# Tuning a nanobody against a cofactor biosynthesis domain

The target is a dinitrogenase iron-molybdenum cofactor biosynthesis domain-containing protein from Hydrogenothermaceae, and the binder is a 118-residue nanobody. All structures and binding effects here come from computation rather than measurement.

Target sequence: MKVAMPVKPSQDKYLLSSAFGKARFFLIYDLDSDSYEVVENKELSGRDAINLISSKGAKIVITNHIGGGAYRLLNELGLKAYFTESKNKPVDDVIKEYKDGKLKEITPQNFMLIPQHHHHHHRHGNHNH

Starting nanobody: QVKLEESGGGLVQAGGSLRLSCAASGSISSLIDVGWFRQAPGKEREFVADILLDDGSTYYADSVKGRFTIYRDNYKNTVYLQMNSLKPEDTAVYYCNAEDSRYGVDYWGQGTQVTVSS

Residues are numbered sequentially along each chain, without an antibody numbering scheme.

The starting design sits on a polar, lysine-rich surface. Its Asp33 and Asp50 form salt bridges with target Lys87, Asp54 with Lys22, and Glu99 and Asp106 with Lys8. Binder Leu52 and Tyr59 rest against target His65, while framework Phe37 and Phe47 lie against Lys87. Each mutant is built on the best design so far, called the template.

## 1. S101N+V105I

Both substitutions are in CDR3. Ser101 only grazes target Lys22, Arg24 and Leu44, and Val105 makes no lasting contact. Carrying S101N+V105I, the modelled complex appears more stable than the starting one, and this mutant becomes the template.

Asn101 hydrogen-bonds to the backbone of target Lys22, packs against Leu44, and uses its own backbone to bond with Arg24. Ile105 stays out of contact. The pose shifts, and binder Ile32 loses target Ala19. The longer reach of the amide is a plausible explanation, though neither substitution is tested alone.

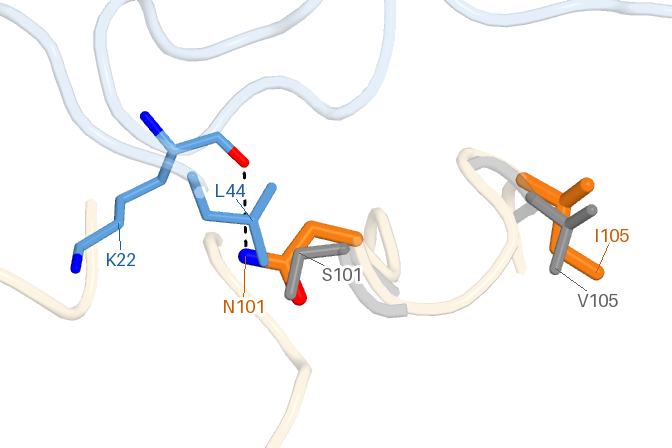
S101N+V105I near target Lys22 and Leu44, with old side chains in gray, new ones in orange and target residues in blue. The close-ups each come from a single predicted structure, whose polar contacts are dashed; the text counts only contacts that most of the models share.

## 2. D54E+S57Y+R102E+D106E

In CDR2, Asp54 now only brushes target Lys22, and Ser57 lies against His118. In CDR3, Arg102 skims target Arg24, while Asp106 pairs with Lys8 and hydrogen-bonds to Asn88. With these substitutions, the nanobody is predicted to bind more strongly, and all four are carried forward.

Glu106 keeps its partners and also reaches target Ser10. Tyr57 packs against target His65, while Glu54 and Glu102 remain peripheral. The pose moves again, with binder Tyr59 losing its hydrogen bond to His65 and settling against Lys87. Swapping arginine for glutamate may also suit this positive surface, but the credit cannot be divided.

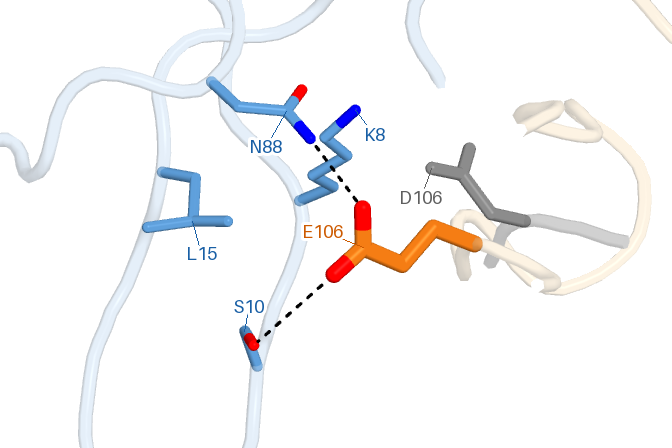
D106E with target Lys8, Ser10, Leu15 and Asn88.

## 3. G104D

Gly104 in CDR3 makes glancing contact with target Lys8, Pro9, Arg24 and Phe25. The binder bearing G104D is predicted to underperform the template by a wide margin, and is dropped.

No reliable pose emerges, although an acid near lysine and arginine looks attractive on paper. There may be no room for a side chain, or the loop may need glycine's backbone flexibility.

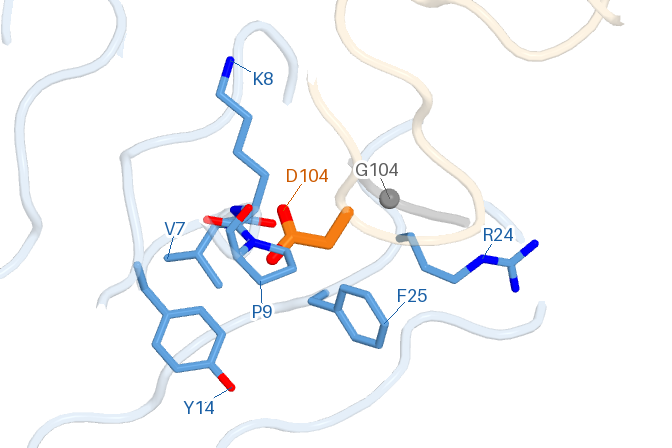
G104D laid onto the template's pose, near target Lys8, Pro9, Arg24 and Phe25.

## 4. I32Q

Ile32 in CDR1 lightly touches target Ser17, Ala19 and Lys22. With I32Q, the nanobody is expected to bind far less readily, so isoleucine stays.

The model cannot place this mutant with confidence. Such light contacts hardly explain the loss, but the branched, nonpolar side chain may help hold CDR1 in shape.

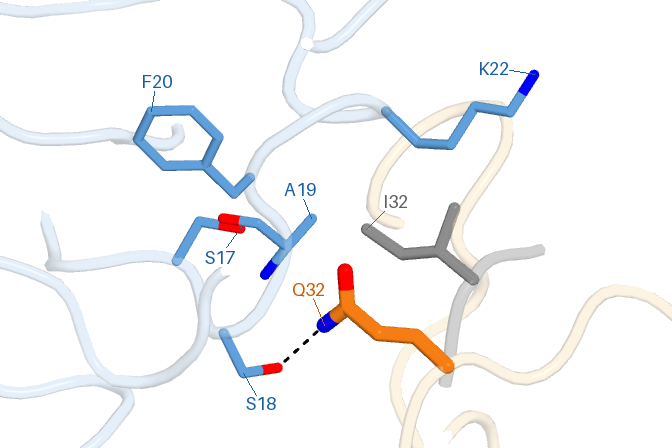
I32Q beside target Ser17, Ala19 and Lys22.

## 5. Y57N

Tyr57 in CDR2 packs against target His65. Prediction places Y57N far below the template, which is kept.

There is no dependable pose to inspect. A small amide probably cannot replace the broad face that tyrosine offers the histidine ring. Earlier designs managed with serine here, so any reliance on the ring may belong to the shifted pose.

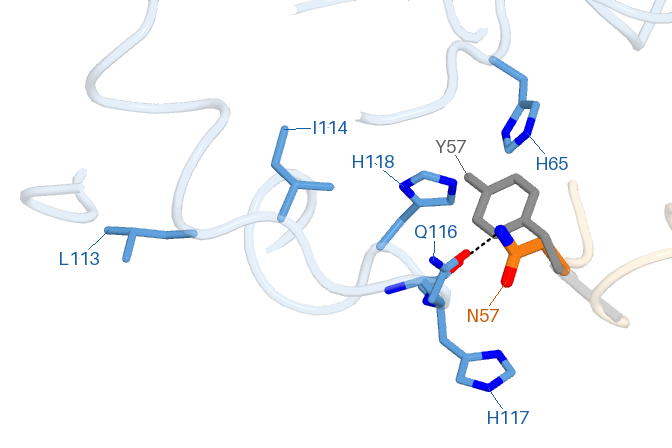
Y57N near target His65, Ile114 and His117.

## 6. E102L+G104D

Glu102 sits at the edge of target Arg24, and Gly104 just meets the Lys8, Pro9, Arg24 and Phe25 patch. Carrying both substitutions, the computed complex appears much less stable than the template, and neither is adopted.

The binding mode is unresolved. G104D alone already has this effect, so we learn only that Leu102 does not rescue it.

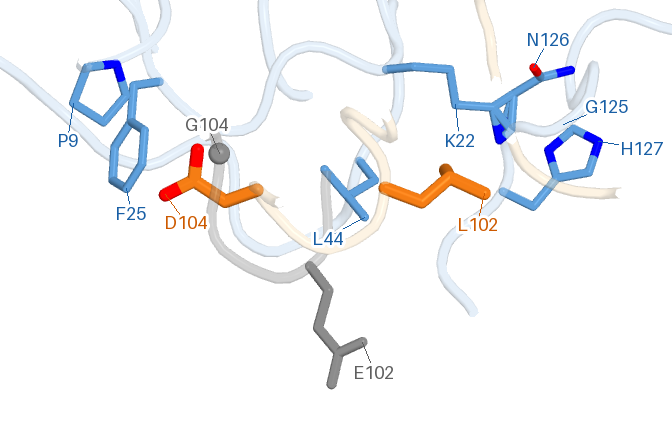
E102L+G104D with target Pro9, Lys22, Phe25 and Leu44.

## 7. L53F

Leu53 in CDR2 has no persistent contact with the target. Given L53F, the nanobody is predicted to bind more strongly, making this the new template.

Phe53 does not engage the target either, but binder Tyr59 gains packing against target Pro115. The larger ring may settle CDR2 in a way that helps its neighbors, though the contacts offer no direct explanation.

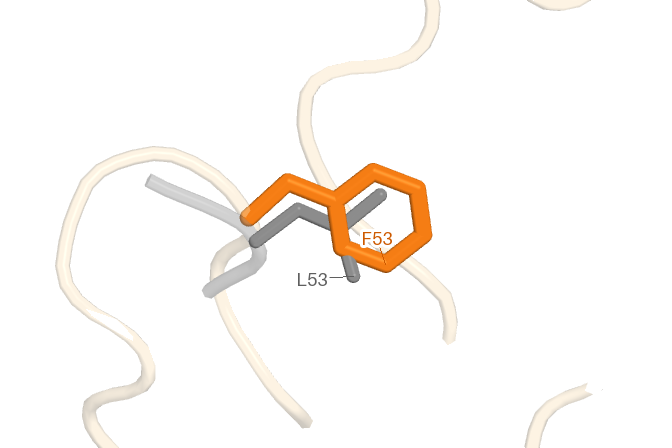
L53F, with no target residue close enough to be drawn.

## 8. D33Y

Asp33 in CDR1 nestles against target Ser18 and hydrogen-bonds to it. The binder bearing D33Y falls far short of the template in the prediction, and is set aside.

No convincing complex forms. Tyrosine is probably too bulky for a spot where a short carboxylate meets a serine, and it also removes negative charge.

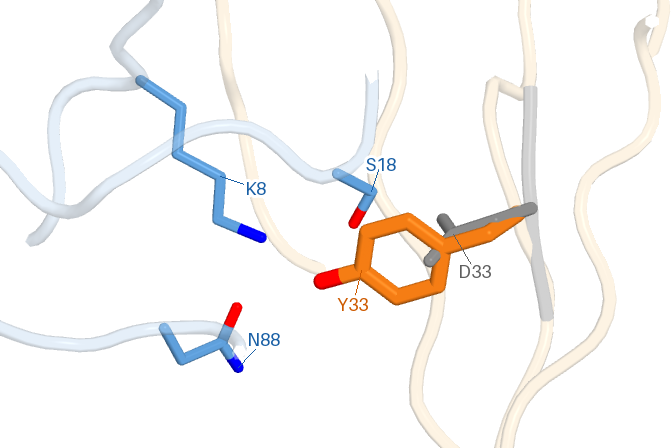
D33Y laid onto the template's pose, near target Lys8, Ser18 and Asn88.

## 9. D55K

Asp55 in CDR2 hydrogen-bonds to target His65 and lies against His117. With D55K, the nanobody is expected to bind much less readily, so the template stands.

Its placement becomes uncertain. Lysine cannot accept a hydrogen bond as aspartate can, and positive charge is likely a poor match for this basic surface.

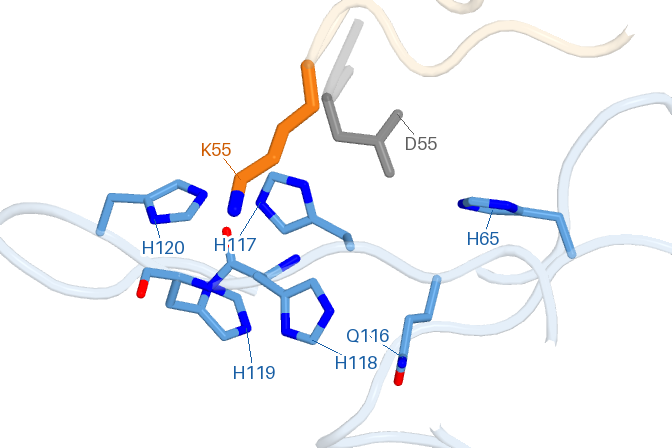
D55K laid onto the template's pose, near target His65, His117 and His118.

## 10. L52G+Y57F+Y59F+G104A

Leu52, Tyr57 and Tyr59 cluster around target His65. Both tyrosines touch Pro115, and Tyr59 also packs against Lys87 and again hydrogen-bonds to His65. Gly104 lies lightly by target Pro9 and Phe25. The calculation puts this mutant well below the template, and it goes no further.

No trustworthy pose results. Losing the leucine side chain and the Tyr59 hydroxyl could loosen the grip on His65, but the methyl added at 104 might equally be responsible.

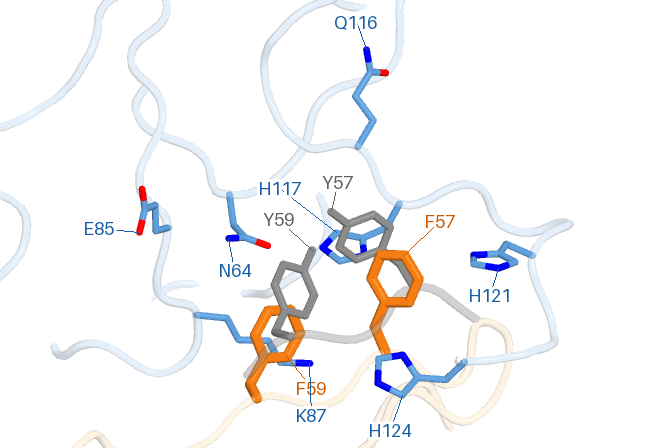
Y57F and Y59F near target Asn64, Glu85, Lys87 and His117.

## 11. Y59M+N97H+N101L+E102K

Tyr59 spans target His65, Lys87 and Pro115, while Asn101 holds Lys22, Arg24 and Leu44. Asn97 grazes target Lys8 and Asn88, and Glu102 grazes Arg24. Carrying these substitutions, the modelled complex appears far less stable, leaving the template unchanged.

The nanobody finds no clear position. Methionine and leucine cannot reproduce the side-chain hydrogen bonds at 59 and 101, and Lys102 puts positive charge near an arginine. Any of these could contribute.

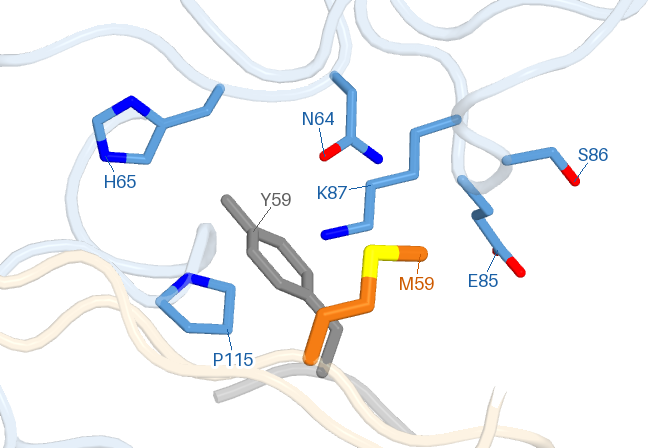
Y59M with target His65, Lys87 and Pro115.

## 12. D33K+D55T+N101H+E106D

Asp33 bonds to target Ser18, Asp55 to His65, Asn101 to the Lys22 backbone, and Glu106 to Lys8, Ser10 and Asn88. Edited this way, the nanobody is predicted to bind far less strongly, and the mutant is discarded.

Its pose is unreliable. Asp106 served in earlier designs, so suspicion falls more on the other changes, particularly the loss of the acids at 33 and 55.

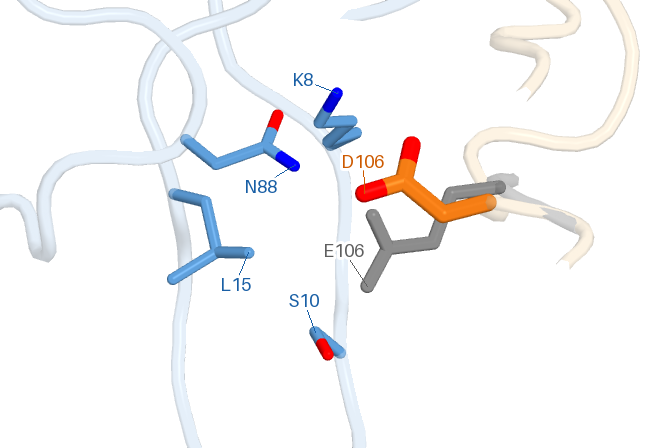
E106D laid onto the template's pose, with target Lys8, Ser10, Leu15 and Asn88.

## 13. I32T+D33E+D50N+G104P

Ile32 rests on target Lys22, Asp33 bonds to Ser18, Asp50 forms a salt bridge with Lys87, and Gly104 skirts Pro9 and Phe25. The binder bearing these substitutions is computed to trail the template badly, and none is kept.

The prediction settles on no firm arrangement. Asn50 gives up the charge facing Lys87 and proline constrains CDR3, but the individual effects cannot be separated.

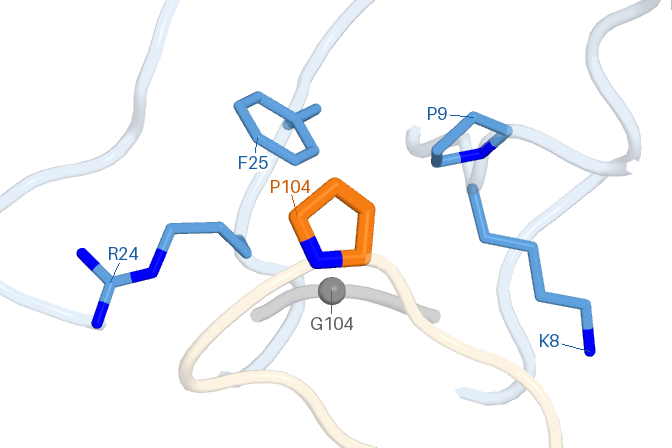
G104P laid onto the template's pose, near target Lys8, Pro9, Arg24 and Phe25.

## 14. Y57D+Y59W+Y103L+G104V

Tyr57 and Tyr59 cover target His65 and Pro115, while Tyr103 and Gly104 brush Arg24 and Phe25. With this set, the nanobody is expected to bind far less readily, so the template remains.

No credible pose is available. The mutant repeats two changes that are costly alone, removing the ring at 57 and adding a side chain at 104, so it says little about Trp59 or Leu103.

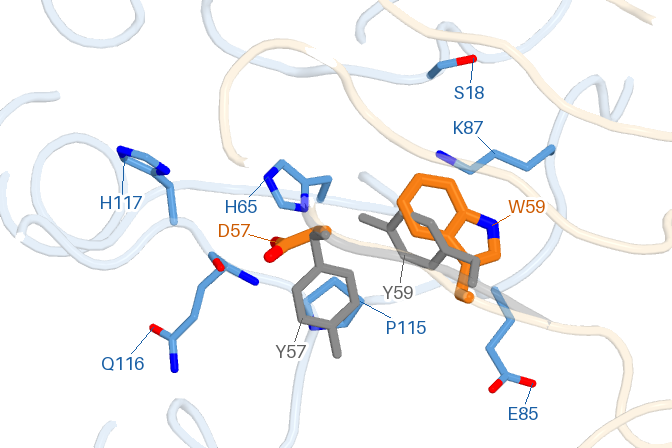
Y57D and Y59W laid onto the template's pose, near target His65, Lys87 and Pro115.

## 15. D50E+Y59H

Asp50 pairs with target Lys87, and Tyr59 contacts His65, Lys87 and Pro115. Prediction ranks D50E+Y59H below the template, which is retained.

Glu50 preserves the salt bridge. His59 packs against target Glu85 and loses all of the tyrosine's contacts, including the hydrogen bond to His65. That makes the shorter ring the likelier cause, although the longer acid may play a part.

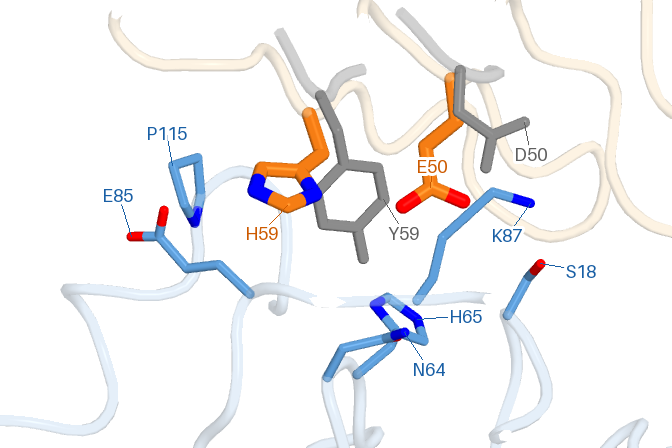
D50E+Y59H with target His65, Glu85, Lys87 and Pro115.

## 16. E54Y

Glu54 in CDR2 lies against target Lys22. Carrying E54Y, the computed complex appears much less stable than the template, so glutamate stays.

The mutant cannot be positioned confidently. Both aspartate and glutamate are accommodated here, suggesting that Lys22 favors a nearby negative charge over a bulky neutral ring.

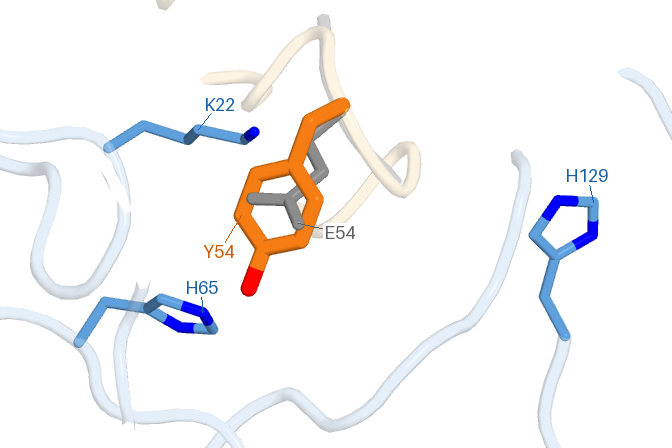
E54Y with target Lys22, His65 and His129.

## What this target wants

The best design is mutant 7, combining L53F+D54E+S57Y+S101N+R102E+V105I+D106E. It is predicted to bind far better than the start, with moderate confidence in the modelled interface.

Final nanobody: QVKLEESGGGLVQAGGSLRLSCAASGSISSLIDVGWFRQAPGKEREFVADILFEDGYTYYADSVKGRFTIYRDNYKNTVYLQMNSLKPEDTAVYYCNAEDNEYGIEYWGQGTQVTVSS

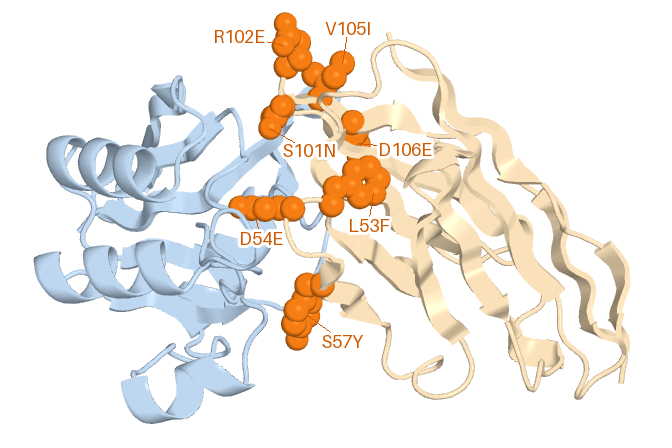
The final complex, with the target in pale blue, the binder in pale orange and side chains that differ from the start as orange spheres.

The predictions favor acids facing the target's lysines: binder Asp50 at Lys87, Glu54 near Lys22, and Glu99 and Glu106 at Lys8. They also favor well-placed polar groups, with Asp33 at target Ser18, Glu99 at Ser17 and Ser18, and Asn101 at the Lys22 backbone. Around target His65, the preferred arrangement is binder Leu52, a hydrogen-bonding Asp55, and tyrosines at 57 and 59 that also cover Pro115. Framework Phe37 and Phe47 pack against target Asn88 and Lys87, though neither is varied.

Residues with little contact matter too, as the predictions favor nonpolar Ile32, aromatic Phe53 and glycine at 104. They argue against tyrosine at 33 or 54, lysine at 55, and small polar replacements for Tyr57. Every mutant with a side chain at 104 fares far worse, although only aspartate is tested alone.